# Mutating an antibody against a DUF86 protein

The target is a DUF86 domain-containing protein from Actinomycetes. The site is mostly helical, mixing charged and polar side chains with small nonpolar patches.

Target sequence: MNGCLCGGTRKRLADILDAAEKIAARVRRGRERYDADEDVQIVLTHLVQVIGEASFRLSSELTGRYRQVPWRQIVGMRHRVVHDYFAVDLDVLWAAASIDVPRLAEQVQGILDELTSHRDGIAGSHAAEDPER

Starting antibody Fv: VH: EVQLVESGGSVVQPGRALRLSCAASGITLRSSNMYWVRQAPGKGLEWLGYILRRLAITYYADSVKGRFTISRDNSKNTLYLQMNSLRIEDTAVYYCAKAYYNPRKNLRAMEVWGQGTTVTVSS VL: QSVLTQPRSVSGSPGQSVTISCTGTSSDGGGLKYVSWYQQHPGKAPKFMIYDNSKRASGVPDRFSGSKSGNTASLIISGLQAEDEADYYCSSDAGDFPAVFGGGTQLTVL

Here is the predicted structure of the unmutated complex.
């Protein structure tokens, strides 16, 4: 009996990281390029939605284990970016892309490492060899 | 044993560019988040930047954002710091460090340090 | 951005205990969350000593201990030895990104 959704959970976490990397590449080009390029704005809006949807599909068991991640805010991120008549708030989108997403990426990478390390027998790195996590 | 060795430090004029290297052994850099930190002569430690282990997502201190770029070459197991538009105040010993990260606490620390490489910006 | 304040210097005699403080302030009102401590001998790289406020890094003697109360973290060195003479830096992750360092404390063993 496979009660574990590790494959599905790992895929959703990987999807978040893939989208975050694509966002980071465009953010590195700077605010000026972003302000001037509607195609970049559209791509970032889509990638933010991908992150929100993948986060929404994570189990409450997982999100409860990593309460330091603001899961509710991440899931609702697209809604805060898109206003009436599907207008995009470019300042909110930029803040999500340049601040919130990079913070999430580190946290999600750490979560995925912890799940993969247990499964592959690779322990997470600990300087003090502390048994508590 | 994890070891980090920085190199590439030299004496350069203001406005010039310089690339530092951090060669790693005992770990694969692809599997570690990494820091760059500097220390000006007679001064304290200053964090400069941070890179995630797989995705090459990077973070920078405001003092160097836009001028410094962190990258890595997995085939050489080497981390880089590209420094552009160098200023006299960039004179320092530059260290790379391996991160410790606890995702349940969102807790970071600088677990292993290299020995440093010295950059002097002088006209 | 957070500011970590350390005394410029402290001193003690061999066998005594010394305490090095690290007090956090933040422009956004945040306090210290997780503090780590690093030891640096002259001309050498920093060495990882304490993390998570009080946990010792591997190989660090138990005469080094750390604590945090409110916005002040402390590194306590008991049974002071000559080789403890070094600079000590606290570092804190103020919740955003990434850690800041205190200004450093020079420990002299007399």
């Amino acid at each position: 009996m496979n009660g574990c959704l590790c494959g599905g959970t790992r895929k959703r976490l990987a999807d978040i990281l893939d989208a975050a990397e694509k966002i980071a590449a465009r953010v590195r080009r700077g605010r000026e390029r972003y302000d001037a390029d509607e195609d970049v704005q559209i791509v970032l809006t889509h990638l933010v939605q991908v992150i929100g949807e993948a986060s929404f599909r994570l189990s409450s068991e997982l999100t409860g284990r990593y309460r330091q991640v603001p899961w509710r805010q991440i899931v609702g991120m697209r809604h805060r970016v898109v206003h009436d008549y599907f207008a995009v708030d470019l300042d909110v989108l930029w803040a999500a892309a340049s601040i919130d997403v990079p913070r999430l990426a580190e946290q999600v990478q750490g979560i995925l490492d912890e799940l993969t390390s247990h499964r592959d027998g690779i322990a997470g790195s600990h300087a003090a060899e502390d048994p508590e996590r | 044993e994890v070891q980090l060795v920085e190199s590439g430090g030299s004496v350069v004029q203001p406005g010039r560019a310089l690339r530092l290297s951090c060669a790693a052994s005992g770990i694969t850099l692809r599997s570690s988040n990494m820091y760059w930190v500097r220390q000006a002569p007679g001064k304290g430690l200053e964090w400069l930047g941070y890179i995630l282990r797989r995705l090459a997502i990077t973070y920078y201190a405001d003092s160097v954002k836009g001028r410094f770029t962190i990258s890595r070459d997995n085939s050489k197991n080497t981390l880089y710091l590209q420094m552009n538009s160098l200023r006299i105040e960039d004179t320092a010993v530059y260290y790379c460090a391996k991160a410790y990260y606890n995702p349940r606490k969102n807790l970071r620390a600088m677990e292993v340090w290299g020995q440093g490489t010295t950059v002097t910006v002088s006209s | 951005q957070s500011v970590l304040t350390q005394p410029r210097s402290v001193s003690g005699s061999p066998g005594q205990s010394v305490t090095i403080s690290c007090t956090g302030t933040s422009s956004d009102g945040g306090g210290l969350k997780y503090v780590s401590w690093y030891q640096q001998h002259p001309g050498k790289a920093p060495k990882f000593m304490i993390y998570d406020n009080s946990k010792r890094a591997s190989g660090v003697p138990d005469r080094f201990s750390g604590s945090k109360s409110g916005n002040t973290a402390s590194l306590i060195i008991s049974g002071l030895q000559a080789e403890d003479e070094a600079d000590y830096y606290c570092s804190s992750d103020a919740g955003d990104f990434p850690a800041v360092f205190g200004g450093g404390t020079q420990l002299t063993v007399l």

Numbering is sequential along each chain. All structures and binding effects here are computed, and it would take experiments to confirm them. Each mutant is compared with the template, the best design up to that point.

## Heavy-chain asparagine 33 to serine and alanine 56 to aspartate

Q: What do serine in CDR-H1 and aspartate in CDR-H2 do together?

A: Predicted binding is stronger, and this mutant becomes the template. Ser33 loses asparagine's hydrogen bond to target Gln109, while Asp56, like alanine, only grazes target Arg28. The antibody shifts, letting heavy-chain Arg54 lie against target Leu17 and form a salt bridge with Asp18. This repositioning may explain the gain, but neither mutation can be credited alone.

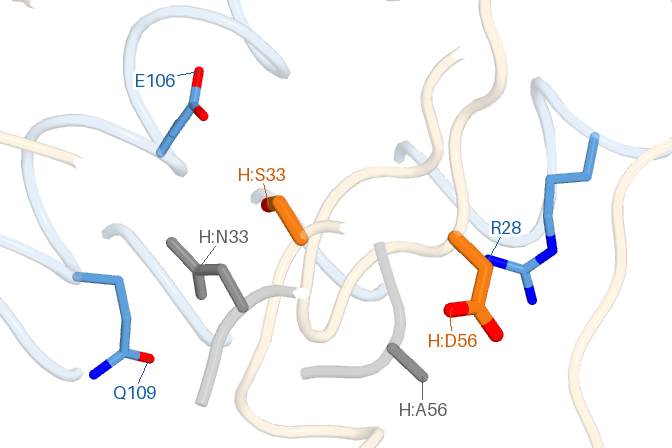
Heavy-chain asparagine 33 to serine and alanine 56 to aspartate, with old side chains gray, new ones orange, and target Arg28, Glu106 and Gln109 blue. These views use one predicted model apiece and draw its polar contacts as dashes; the description keeps to bonds found in a majority of the models.

## Heavy-chain proline 103 to aspartate

Q: How does an acid fare in place of this CDR-H3 proline?

A: It ranks far worse. Proline nestles against target Tyr66, Gly110, Ile111 and Glu114, whereas the mutant cannot be placed reliably. Aspartate probably loosens the loop and brings a negative charge to a largely nonpolar patch beside a glutamate.

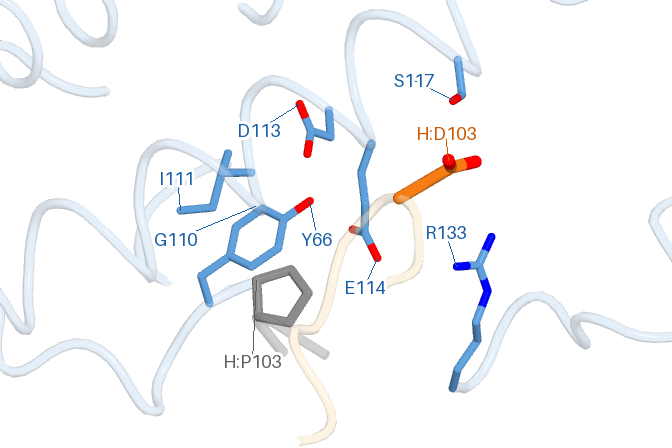
Heavy-chain proline 103 to aspartate, overlaid on the template's pose with target Tyr66, Gly110, Ile111 and Glu114.

## Heavy-chain tyrosine 101 to phenylalanine

Q: What happens when this CDR-H3 ring loses its hydroxyl?

A: The mutant scores about level with the template, which stays. Despite a shift in pose, either ring rests on target Glu106 and Gln107, suggesting that the hydroxyl adds little.

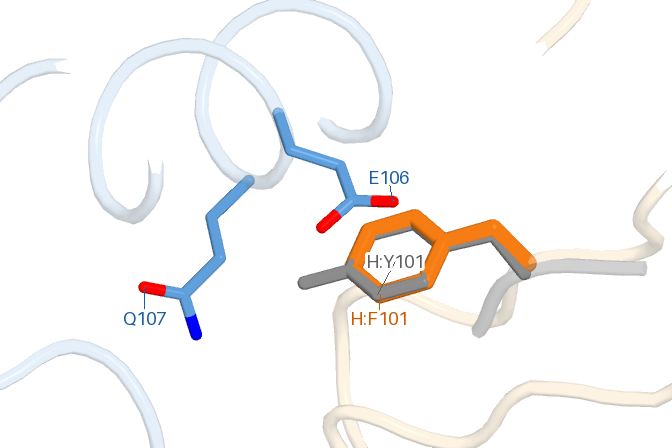
Heavy-chain tyrosine 101 to phenylalanine, with target Glu106 and Gln107.

## Light-chain tyrosine 34 to arginine

Q: What does a positive charge do here in CDR-L1?

A: Predicted affinity is essentially unchanged, and tyrosine is kept. Neither residue makes lasting contact with the target. The salt bridge from heavy-chain Arg54 to target Asp18 disappears at no evident cost.

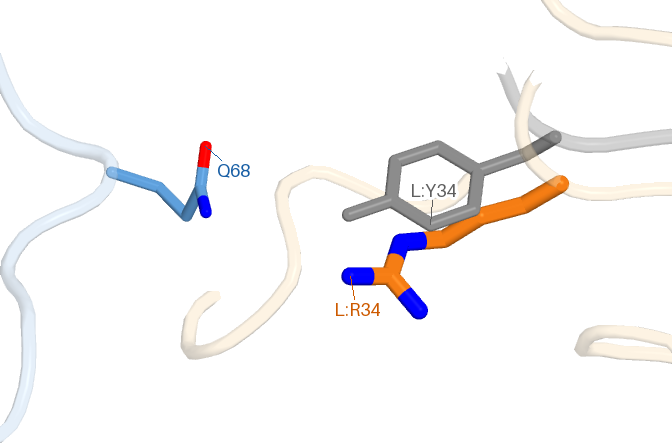
Light-chain tyrosine 34 to arginine, with target Gln68.

## Heavy-chain asparagine 102 to phenylalanine and asparagine 106 to aspartate

Q: What follows when two CDR-H3 amides become a ring and an acid?

A: Predicted affinity increases, and both mutations join the template. Asn106 lies against target Gln107, whereas Asp106 meets target Gln68 and forms a salt bridge with Arg103. Position 102 goes from brushing target Arg133 to having no consistent partner. The new charge pair is a plausible cause, though neither mutation is tested separately.

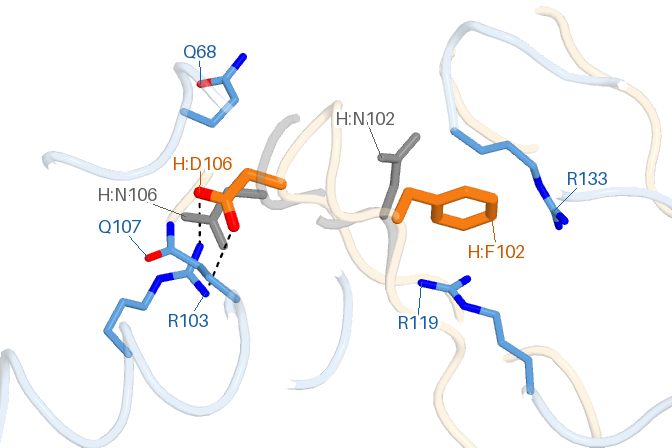
Heavy-chain asparagine 102 to phenylalanine and asparagine 106 to aspartate, with target Gln68, Arg103, Gln107 and Arg133.

## Heavy-chain proline 103 to tyrosine

Q: How does a large aromatic residue compare with proline in CDR-H3?

A: It scores far below the template. Tyrosine keeps contact with target Gly110, Ile111 and Glu114 and adds hydrogen bonds to Gln68 and Glu114, but leaves Tyr66. The antibody moves, breaking the salt bridges from heavy-chain Arg30 and Arg53 to target Glu21 and Asp113, respectively. Compact, rigid proline seems to support the wider fit in a way that local hydrogen bonds cannot replace.

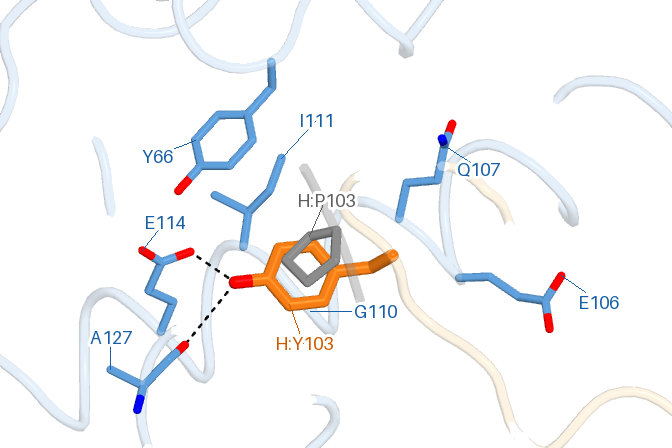
Heavy-chain proline 103 to tyrosine, with target Tyr66, Gly110, Ile111 and Glu114.

## Heavy-chain leucine 107 to tyrosine

Q: What comes of exchanging this CDR-H3 leucine for an aromatic residue?

A: The mutant ranks better and becomes the template. Neither side chain touches the target steadily, so direct contacts do not explain the result. Elsewhere, heavy-chain Arg54 settles against target Glu21 and light-chain Tyr51 against target Arg133, which suggests an indirect effect on the antibody's shape.

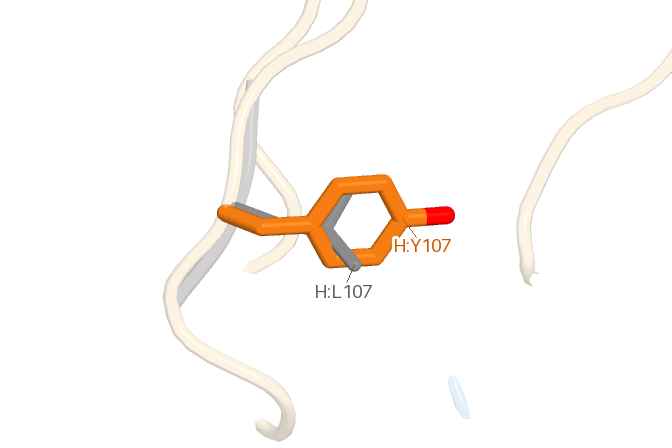
Heavy-chain leucine 107 to tyrosine, with no target residue near enough to draw.

## Heavy-chain leucine 52 to lysine and light-chain tyrosine 51 to leucine

Q: How does a charge in CDR-H2 combine with a smaller framework residue?

A: Predicted binding is far weaker. In the template, Leu52 sits against target Pro102 and Glu106, and Tyr51 against target Arg133. The mutant has no dependable pose. Losing either snug contact could be responsible.

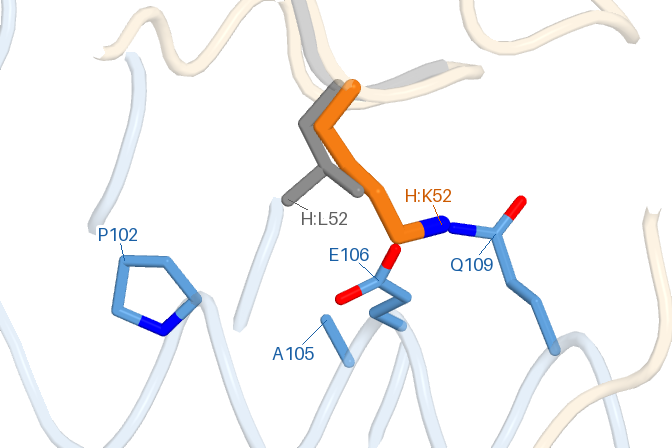
Heavy-chain leucine 52 to lysine, overlaid on the template's pose with target Pro102, Ala105, Glu106 and Gln109.

## Heavy-chain tyrosine 50 to methionine and lysine 105 to tyrosine

Q: What is the effect of methionine in CDR-H2 with tyrosine in CDR-H3?

A: The pair is far inferior by the score. Methionine lacks the hydroxyl with which Tyr50 can bond to target Glu106, and position 105 loses its faint touch on target Gln68. As the pose changes, heavy-chain Leu52 also leaves target Glu106. A disturbed fit around that glutamate is a likely cause, although both mutations may contribute.

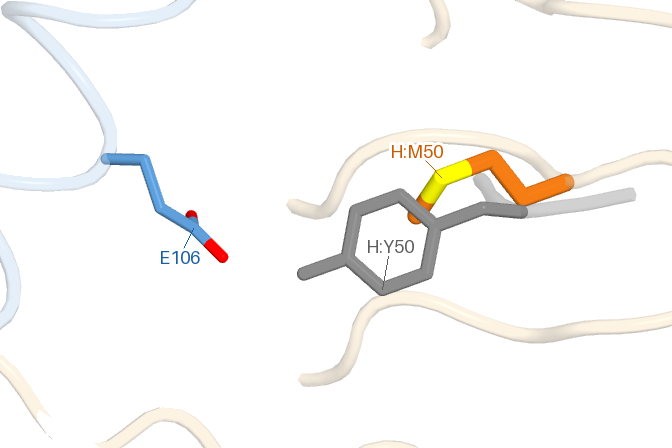
Heavy-chain tyrosine 50 to methionine, with target Glu106.

## Heavy-chain leucine 55 to valine and tyrosine 100 to leucine

Q: How do smaller nonpolar side chains fare in CDR-H2 and CDR-H3?

A: Predicted affinity decreases sharply. Leu55 fits among target Ala20, Glu21, Ala24, Pro102 and Ala105, while Tyr100 leans on target Arg133. No reliable pose emerges for the mutant. Valine may be too short to fill that mostly nonpolar patch, but the missing ring could matter too.

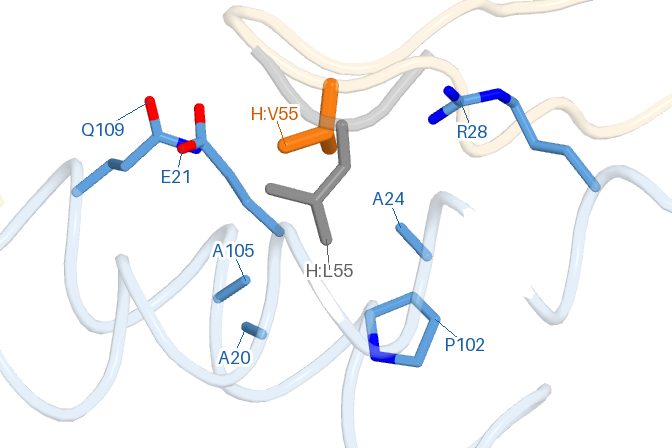
Heavy-chain leucine 55 to valine, overlaid on the template's pose with target Ala20, Glu21, Ala24, Pro102 and Ala105.

## Heavy-chain tyrosine 101 to glutamate and arginine 104 to tyrosine

Q: What happens when CDR-H3 gains an acid and gives up a base?

A: The mutant ranks far worse, and its placement is uncertain. In the template, Tyr101 rests on target Glu106 and Gln107, and Arg104 pairs with target Glu114. Glutamate at 101 would plausibly be repelled by target Glu106, though its effect is not isolated.

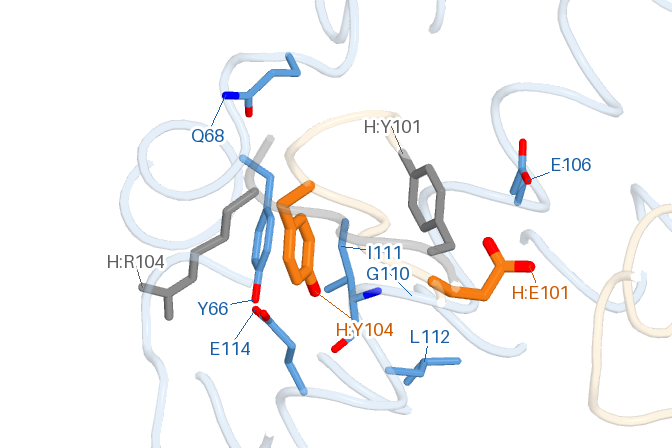
Heavy-chain tyrosine 101 to glutamate and arginine 104 to tyrosine, overlaid on the template's pose with target Tyr66, Glu106 and Glu114.

## Heavy-chain arginine 53 to isoleucine and arginine 104 to lysine

Q: What results from replacing an arginine in both CDR-H2 and CDR-H3?

A: Predicted binding is weaker. Ile53 gives up arginine's hydrogen bond to the target Gln109 backbone and its salt bridge with Asp113. Lys104 stays against target Tyr66 and near the like-charged Arg65, but no longer pairs with Glu114. The pose shifts, and a new bridge from heavy-chain Asp56 to target Arg28 apparently fails to compensate.

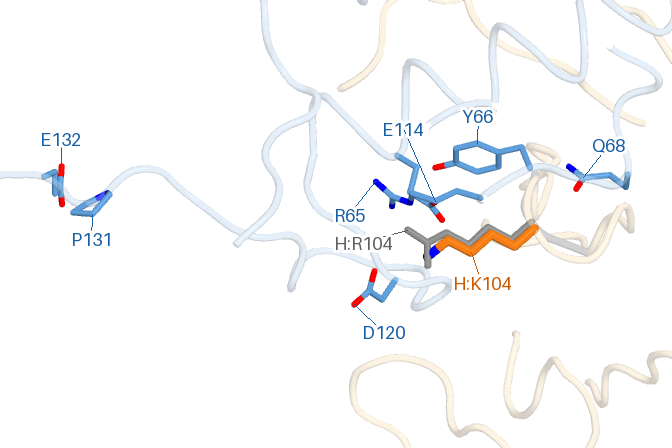
Heavy-chain arginine 104 to lysine, with target Arg65, Tyr66 and Glu114.

## Heavy-chain arginine 104 to isoleucine

Q: How does a nonpolar residue do at this CDR-H3 position?

A: It ranks about the same, so the template keeps arginine. Isoleucine still touches target Tyr66, and losing the salt bridge to Glu114 may be offset by relieving repulsion from Arg65. This hints that positions 101 and 53 matter more in the two preceding mutants, although tyrosine or lysine at 104 could carry its own cost.

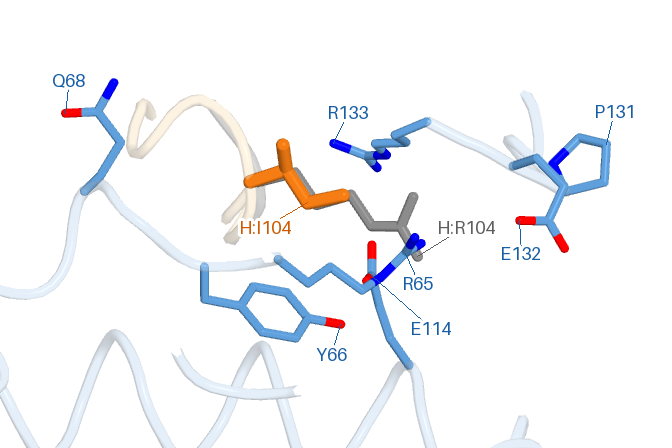
Heavy-chain arginine 104 to isoleucine, with target Arg65, Tyr66 and Glu114.

## Heavy-chain serine 31 to histidine and leucine 52 to lysine

Q: What does the CDR-H2 lysine do alongside a histidine in CDR-H1?

A: This mutant scores far below the template. Position 31 has no steady partner before or after. Lys52 trades leucine's close fit on target Pro102 and Glu106 for a salt bridge with Glu106, and heavy-chain Ile57 lifts off target Ala24 and Val27. Both mutants carrying Lys52 fare poorly, suggesting that nonpolar fit outweighs charge pairing here, though each has a second mutation.

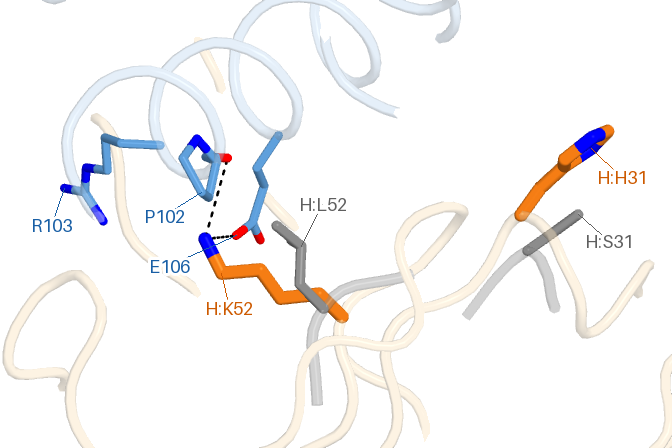
Heavy-chain serine 31 to histidine and leucine 52 to lysine, with target Pro102, Arg103 and Glu106.

## Light-chain lysine 55 to glutamate and serine 58 to glutamate

Q: What follows from making CDR-L2 more acidic?

A: Predicted binding hardly changes, and neither mutation is kept. Position 55 has no lasting target contact in either design, and Glu58 merely skims target Gly124. Both seem too peripheral for charge to count for much.

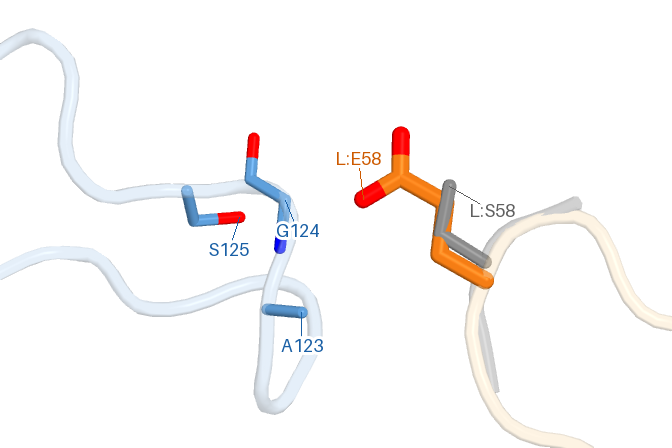
Light-chain serine 58 to glutamate, with target Ala123, Gly124 and Ser125.

## Heavy-chain arginine 54 to asparagine and phenylalanine 102 to glutamine

Q: How do neutral amides fare at these CDR-H2 and CDR-H3 positions?

A: By the score, the mutant is far inferior. Arg54 lies along target Leu17, Glu21 and Gln109 and forms salt bridges with Asp18 and Glu21. The shorter Asn54 offers only a hydrogen bond to target Gln109. Position 102 makes glancing contact either way, so the lost arginine is the likelier, though unproven, cause.

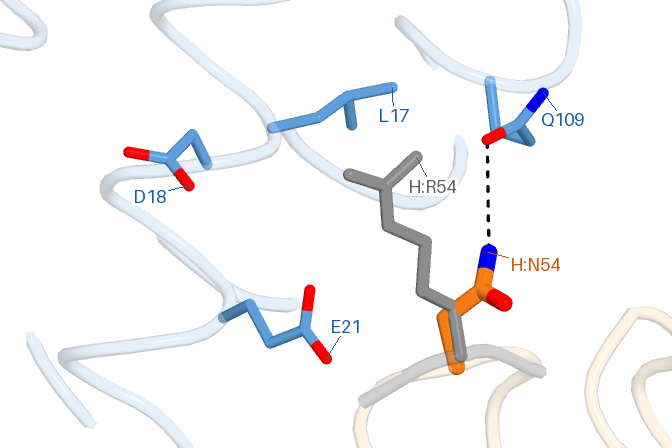
Heavy-chain arginine 54 to asparagine, with target Leu17, Asp18, Glu21 and Gln109.

## The resulting design

The best design carries five heavy-chain mutations: asparagine 33 to serine, alanine 56 to aspartate, asparagine 102 to phenylalanine, asparagine 106 to aspartate and leucine 107 to tyrosine. It ranks far better than the start, and its interface is predicted with confidence.

Final sequence: VH: EVQLVESGGSVVQPGRALRLSCAASGITLRSSSMYWVRQAPGKGLEWLGYILRRLDITYYADSVKGRFTISRDNSKNTLYLQMNSLRIEDTAVYYCAKAYYFPRKDYRAMEVWGQGTTVTVSS VL: QSVLTQPRSVSGSPGQSVTISCTGTSSDGGGLKYVSWYQQHPGKAPKFMIYDNSKRASGVPDRFSGSKSGNTASLIISGLQAEDEADYYCSSDAGDFPAVFGGGTQLTVL

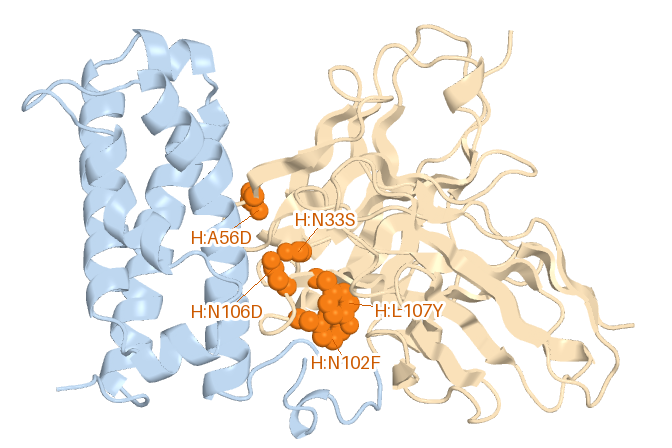
The whole final complex, with the target pale blue, the antibody pale orange and side chains that differ from the start as orange spheres.

## What this target wants from a binder

The predictions favor an interface carried by CDR-H2 and CDR-H3. In CDR-H2, they favor nonpolar Leu52, Leu55 and Ile57 over the patch around target Ala24 and Pro102, with Tyr50 donating a hydrogen bond to target Glu106. Long, positive side chains suit the nearby acids: heavy-chain Arg53 reaches target Asp113, and heavy-chain Arg54 reaches target Asp18 and Glu21.

In CDR-H3, they favor proline at 103, an aromatic ring at 101, an acid at 106 facing target Arg103, and tyrosine at 107, which appears to act indirectly. Heavy-chain position 104 accepts isoleucine, and light-chain positions 34, 55 and 58 tolerate the charge changes tried.

The clearest thing to avoid is replacing heavy-chain Pro103 with an acidic or bulky residue. Less certainly, because the evidence comes from paired mutations, the predictions also disfavor heavy-chain lysine at 52, a shorter side chain at 55, an acid at 101, and the loss of Tyr50, Arg53 or Arg54.